A tryptophan on a target strand anchored the description of this site, with a hydrophobic helix to one side and basic side chains to the other. The target was an Actinomycetes pyridoxamine 5'-phosphate oxidase N-terminal domain-containing protein.

Target sequence: MTDDAVAAVIRASYVLLTTFKRDGSAVATPVWAVGDEAGLLIWTPRDTGKVKRIRRSGRVTVAPCTMRGRPTGAAVDAIAKILDTSGTLRVQEAMGRKYGWVGRTLLTLAVRRAGQDAVTGIRVDFVR

Starting 87-residue minibinder: QEEIEYERAKLVSFLRSALPVLEEILKKNGTEELREVYDAIVEFLRDPDSFTVEFDPSDEDDIIEQIQQAKFNIEMAIIKFASQAAQ

Here is the predicted structure of the unmutated complex.
């Protein structure tokens, strides 16, 4: 694992997040991500298999990818954590900073319509 | 199997309603990323039954998760592109 691989993941708009079932088999999904100084913030639907798998085990890999999920860089080992409501709101705010005032308004309206419980934030910290 | 077809149909319906919105955004202030997303949607809609993930999902629930995630990702993309066009 190199600093270049970590940096590429942090800069990516889409990340291929790989989580693992109880039997060890992998499930990879392309997700929206925004980097922060120490790691990666993900915003995703709450009622999905990836959230259940991360609650059981935080071990994941992440790679930069296209929107369709084709990897564009090396996968890196990481630890994922499902965030509570306040952490999820912080991720939403970070996403909104990326897209300006209009994007913040649209994200806020989308969450109000769907309900705060429809989405969750995930924090990803890299293994050193 | 019937749930996969149901979820695929929901994705197709959403994408068909989203295309005119994306086309309007492209006319005003398209980006390379928006063009790539738009082209991928058009390609998918030409043959939705050929939908494949670029990873190896192991069962029906994994395929359903991929479809749901794709819909979510495109919903977020529309928000991103609409906000970029407004600036």
């Amino acid at each position: 694992m190199t600093d270049d691989a970590v940096a590429a993941v942090i800069r990516a708009s889409y990340v291929l997040l790989t989580t693992f079932k109880r039997d060890g088999s992998a499930v990879a999904t392309p997700v929206w991500a925004v980097g922060d100084e120490a790691g990666l913030l993900i915003w995703t639907p709450r009622d999905t298999g990836k959230v259940k798998r991360i609650r059981r085990s935080g071990r994941v890999t992440v790679a930069p990818c296209t929107m369709r999920g084709r990897p564009t860089g090396a996968a890196v080992d990481a630890i994922a954590k499902i965030l509570d409501t306040s952490g999820t709101l912080r991720v939403q705010e970070a996403m909104g900073r990326k897209y300006g005032w209009v994007g913040r308004t649209l994200l806020t309206l989308a969450v109000r319509r769907a309900g705060q419980d429809a989405v969750t934030g995930i924090r990803v910290d890299f293994v050193r | 199997q019937e749930e996969i077809e149901y979820e695929r149909a929901k994705l197709v319906s959403f994408l068909r309603s989203a295309l005119p919105v994306l086309e309007e955004i492209l006319k005003k202030n398209g980006t390379e990323e928006l063009r790539e997303v738009y082209d991928a949607i058009v390609e998918f809609l030409r043959d939705p039954d050929s939908f494949t993930v670029e990873f190896d999902p192991s069962d029906e629930d994994d395929i359903i998760e991929q479809i749901q995630q794709a819909k979510f990702n495109i919903e977020m993309a529309i928000i991103k592109f609409a906000s970029q066009a407004a600036q």

The binder's third helix ran from target Lys50, across Trp32, to Leu107, while its second helix met the target's Met67–Arg68 loop. All structures and binding effects came from computation rather than measurement. Each design was built on the incumbent, the best binder predicted so far.

## Design 1

p.Glu65Tyr + p.Phe72Tyr + p.Ala86Met in the binder: likely a far poorer binder than the start. Glu65 had formed salt bridges with target Lys50 and Arg53, which neutral tyrosine cannot do. The variant could not be placed reliably, leaving that explanation tentative.

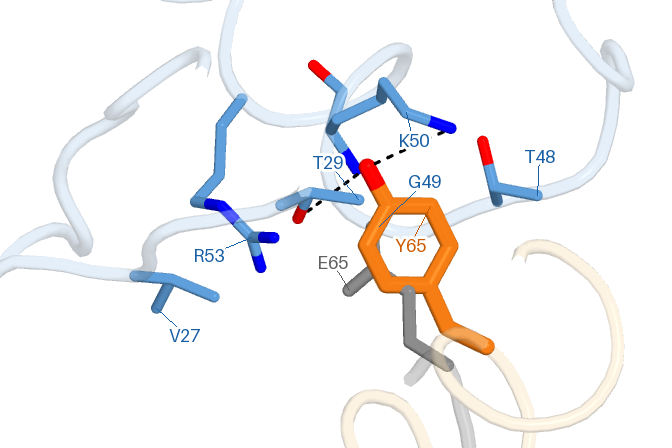
p.Glu65Tyr near target Lys50 and Arg53, with the old side chain gray, the new one orange and target residues blue. Throughout, dashed lines are the polar contacts of just the one model drawn; the text goes by what most predictions agree on, which may be fewer bonds.

## Design 2

Variant p.Ala40Asp + p.Gln66Ile + p.Gln69Trp was modelled as a compromised binder. Gln66 had hydrogen-bonded to the target's Ala28 backbone, and Gln69 to target Thr44 and Lys50. Hydrophobic replacements probably forfeited these bonds, although the new arrangement was uncertain.

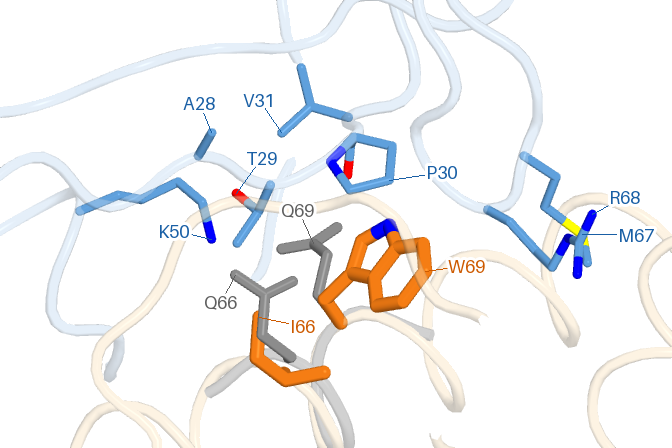
p.Gln69Trp and p.Gln66Ile near target Ala28, Val31 and Lys50.

## Design 3

For p.Glu43Asp + p.Glu65Met + p.Ile79Met, predicted binding was sharply down. The replacements shortened the acid paired with target Arg68, removed the charge facing target Lys50, and altered the residue against target Leu106 and Leu107. No dependable complex emerged to show which mattered.

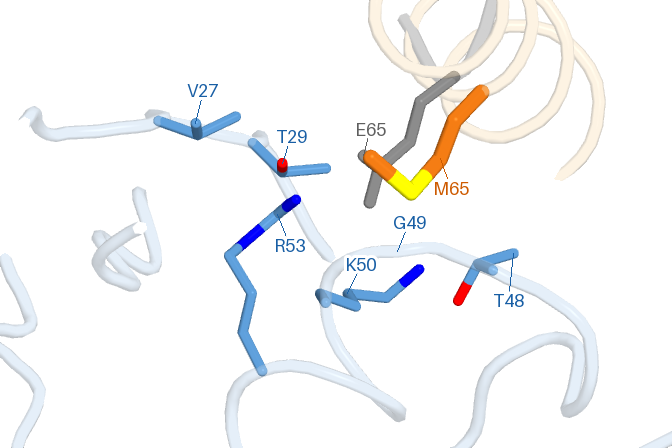
p.Glu65Met beside target Thr48, Lys50 and Arg53.

## Design 4

p.Phe55Val + p.Phe72Asn + p.Ala86Leu likely made a far better binder and became the incumbent. In helix 3, Phe72 had rested against target Trp43, Thr44, Pro45 and Val119. Asn72 kept the Pro45 contact and hydrogen-bonded to the Trp43 backbone, suggesting that a small amide suited this strand. Neither Val55 nor Leu86 held a steady contact, but their effects were not isolated.

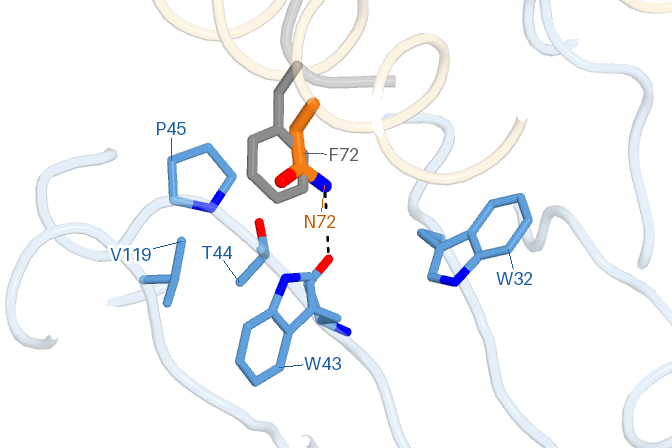
p.Phe72Asn beside target Trp43 and Pro45.

## Design 5

Variant p.Thr52Glu + p.Asp56Leu + p.Gln69Asn + p.Ile79Leu was computed to be severely compromised, with no settled placement. Shorter Asn69 might have missed Gln69's hydrogen bonds to target Thr44 and Lys50, and Leu79 might have fitted the hydrophobic helix less well.

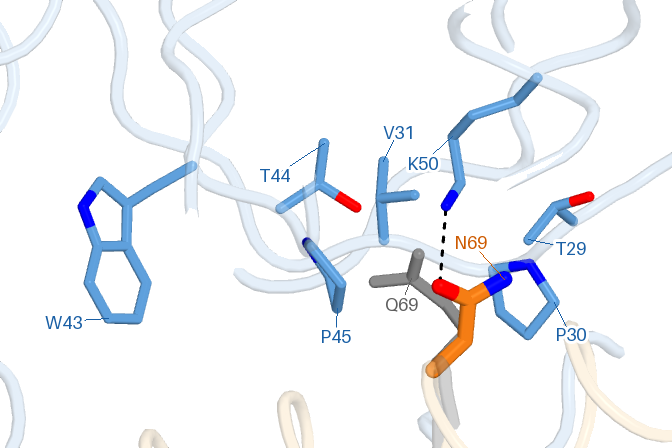
p.Gln69Asn near target Thr44 and Lys50.

## Design 6

The prediction for p.Asn73Trp + p.Lys80Leu + p.Ser83Gln + p.Gln87Val put binding far down. Asn73 had hydrogen-bonded to the target backbone at Pro30 and Trp32, a role a bulky indole probably could not fill. Lys80 had lain against target Trp32 and Tyr99. The new contacts were unresolved.

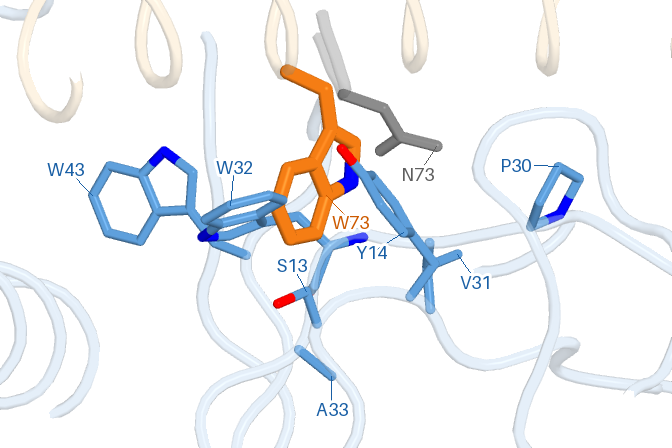
p.Asn73Trp, laid onto the earlier design's pose, near target Pro30 and Trp32.

## Design 7

p.Glu33Phe + p.Gln69Asp + p.Ala82Leu in the binder: likely far poorer than the incumbent. Asp69 traded hydrogen bonds to target Thr44 and Lys50 for a Lys50 salt bridge. Leu82 reached target Leu106, Phe33 found no steady partner, and binder Ala77 lost target Trp32. These contacts did not single out a cause.

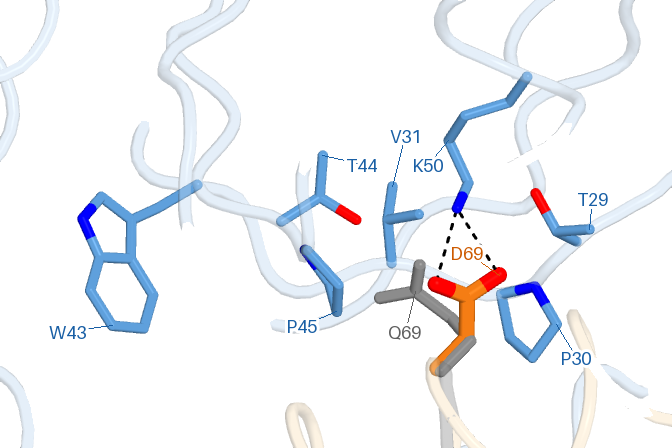
p.Gln69Asp near target Val31, Thr44 and Lys50.

## Design 8

Variant p.Glu43Asn + p.Phe44Leu + p.Asn73Asp was modelled as a much weaker binder, its orientation uncertain. Aspartate matches asparagine in size but lacks its side-chain hydrogen-bond donor, so position 73 may have lost its fit to the target backbone.

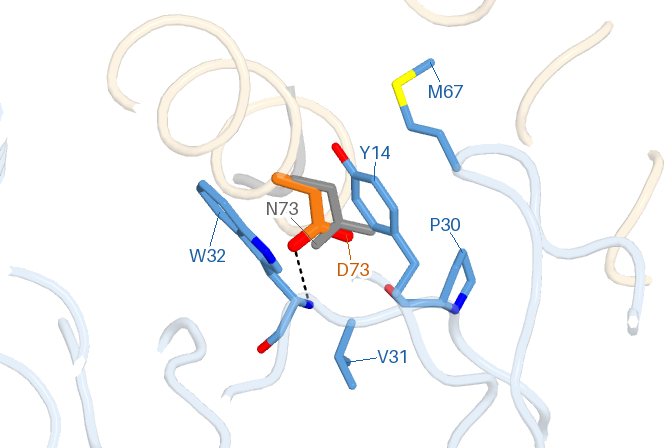
p.Asn73Asp beside target Pro30 and Trp32.

## Design 9

For p.Ala40Val + p.Val53Phe + p.Glu54Asp + p.Asp62Glu, predicted binding was up, and all four were carried forward. In helix 2, Val40 settled against target Met67, which alanine had only grazed. Longer Glu62 paired with target Arg53 instead of Lys21. In the binder's loop, Phe53 retained target Pro30, Asp54 stayed unengaged, and Phe51 gained target Arg68. Fuller nonpolar contact plausibly helped.

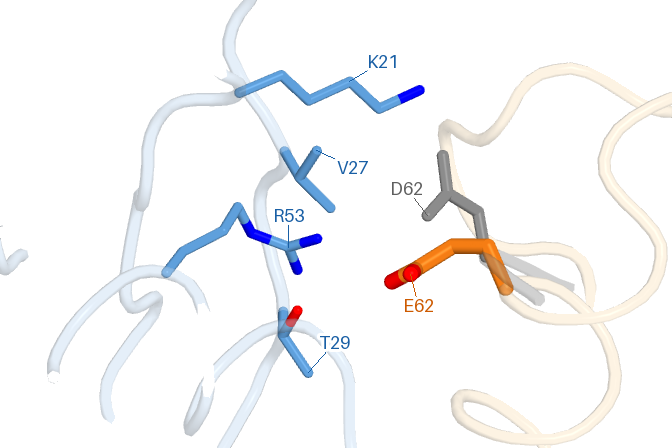
p.Asp62Glu with target Lys21, Val27 and Arg53.

## Design 10

p.Phe51Glu + p.Glu65Tyr + p.Ile74Met likely gave a far poorer binder. Glu51 replaced ring contact with a salt bridge to target Arg68, and Met74 kept target Met67. Tyr65 still touched target Thr48 but lost the hydrogen bond to the Gly49 backbone, a possible contributor.

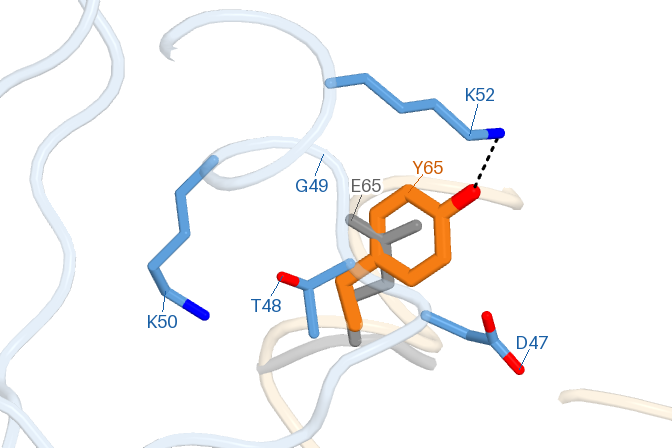
p.Glu65Tyr beside target Thr48, Gly49 and Lys50.

## Design 11

Variant p.Glu65Gln + p.Lys80Tyr + p.Phe81Ile was computed to be heavily compromised. Gln65 preserved the incumbent's contacts without the charge. Tyr80 lost lysine's hydrogen bond to target Ser13, and Ile81 lost phenylalanine's contact with target Trp32. Any of these could have contributed.

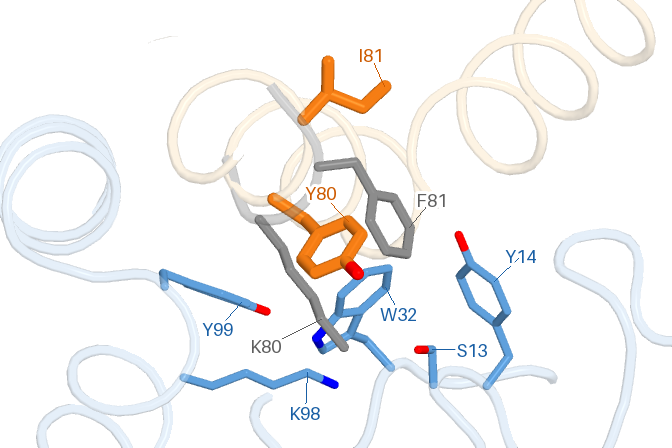
p.Lys80Tyr and p.Phe81Ile near target Ser13, Trp32 and Tyr99.

## Design 12

The prediction for p.Asp39Glu + p.Thr52Lys + p.Gln69Asp put binding up, making it the incumbent. Asp69 again exchanged glutamine's hydrogen bonds for a salt bridge with target Lys50. Previously unengaged, binder loop positions 52 and 54 now bonded through their backbones to target Arg68, while Glu39 had no steady partner. Since Asp69 also appeared in design 7, the accompanying replacements or the newer background apparently mattered.

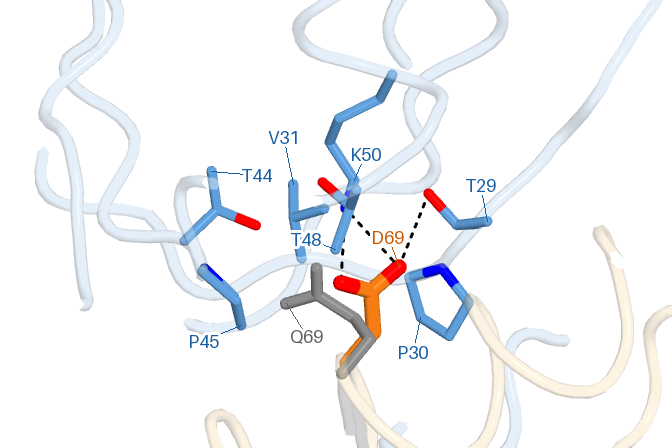
p.Gln69Asp near target Thr44, Thr48 and Lys50.

## Design 13

p.Gln66Leu + p.Ser83Gly + p.Gln87Asn in the binder: likely on par with the incumbent, which stayed. Leu66 gained target Thr29, and Asn87 lay against target Gly100 and Val102. Gly83 only brushed the target valine that serine had contacted, and binder Lys52 lost its backbone bond. Gains and losses perhaps cancelled.

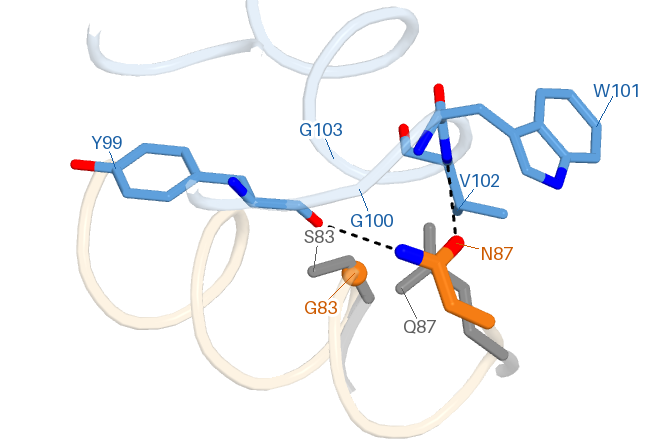
p.Gln87Asn and p.Ser83Gly near target Tyr99, Gly100 and Val102.

## Design 14

Variant p.Asp54Asn + p.Asp69Gly + p.Ala77Val was modelled as severely compromised. Val77 added target Tyr14, but Asn54 released target Arg68 and Arg70, and Gly69 lost the bridge to target Lys50. Glycine may also have destabilized helix 3.

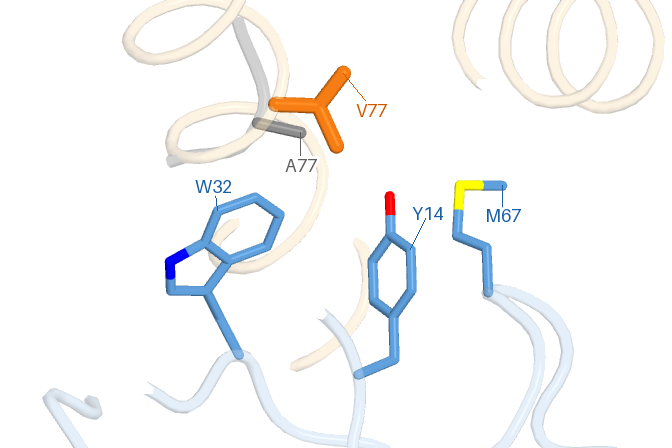
p.Ala77Val beside target Tyr14 and Trp32.

## Design 15

For p.Phe53Asp + p.Asp69Pro + p.Ile79Trp, predicted binding was steeply down, with no trustworthy geometry. Proline removed the acid facing target Lys50 and probably distorted helix 3. Tryptophan may have been too large for Ile79's place against target Gly103, Leu106 and Leu107.

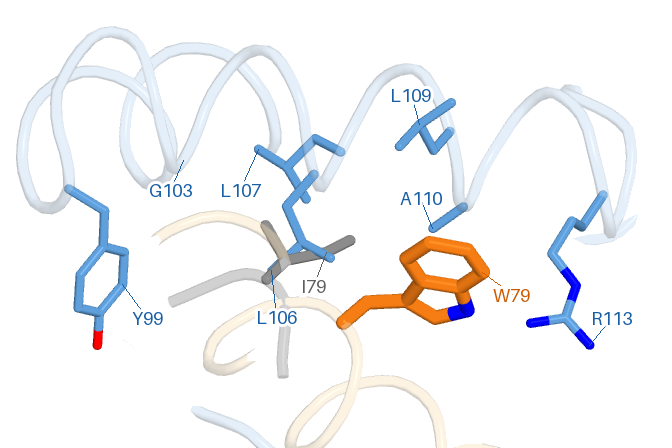
p.Ile79Trp near target Gly103, Leu106 and Leu107.

## Design 16

p.Glu36Phe + p.Asp54Ala + p.Glu65Tyr + p.Ala77Leu likely produced a far poorer binder. In the incumbent, Glu65 bridged target Lys50 and Arg53, and small Ala77 sat against target Trp32. Lost charge and crowding were plausible causes, though the variant's position was undetermined.

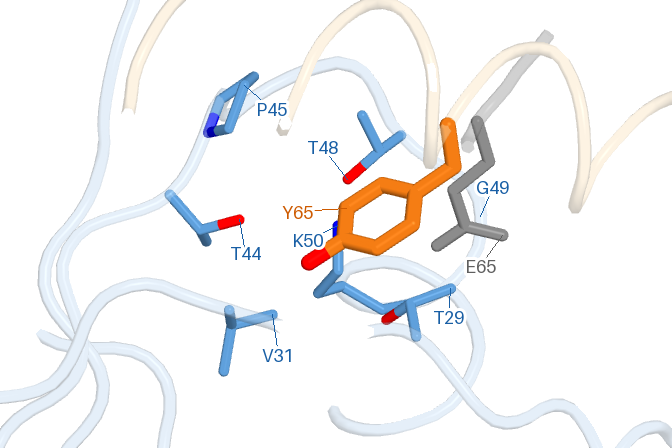
p.Glu65Tyr, laid onto the earlier design's pose, near target Thr48 and Lys50.

## Design 17

Variant p.Glu43Lys + p.Glu62Ser + p.Ile79Val was computed to bind much more weakly. Lys43 and Ser62 lost the glutamates' salt bridges to target Arg68 and Lys21 respectively, and shorter Val79 no longer reached target Leu107. Binder Asp54 also disengaged. Both charge pairing and hydrophobic fit seemed to suffer.

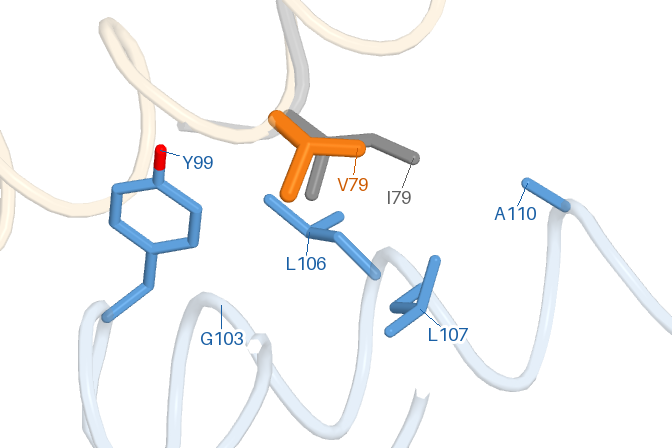
p.Ile79Val beside target Gly103, Leu106 and Leu107.

## The resulting binder

Design 12 was the best overall, predicted to bind far better than the start. It combined the replacements of designs 4, 9 and 12.

Final sequence: QEEIEYERAKLVSFLRSALPVLEEILKKNGTEELREVYEVIVEFLRDPDSFKFDVDPSDEDEIIEQIQDAKNNIEMAIIKFASQALQ

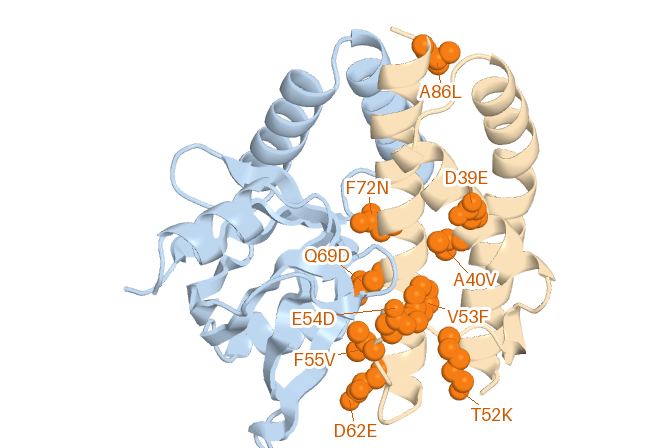
The final complex, with the target pale blue, the binder pale orange and side chains differing from the start as orange spheres.

Because replacements always came in groups, preferences at single positions remained inferences. The predictions favored acids at binder positions 59, 62 and 65, facing target Lys21, Lys50 and Arg53, with glutamine or, in a suitable background, aspartate at 69. They favored asparagines at 72 and 73 for bonding to the target backbone. Farther along helix 3, Met76, small Ala77 and Lys80 covered target Trp32, while Ile79 fitted the hydrophobic helix. Binder Val40, Glu43 and loop residues 51–55 supplied nonpolar contact, charge and backbone bonds around target Met67 and Arg68.

The predictions disfavored designs that neutralized Glu65, replaced Asn73, Ile79 or Lys80, removed the acid at 43, or put glycine or proline at 69.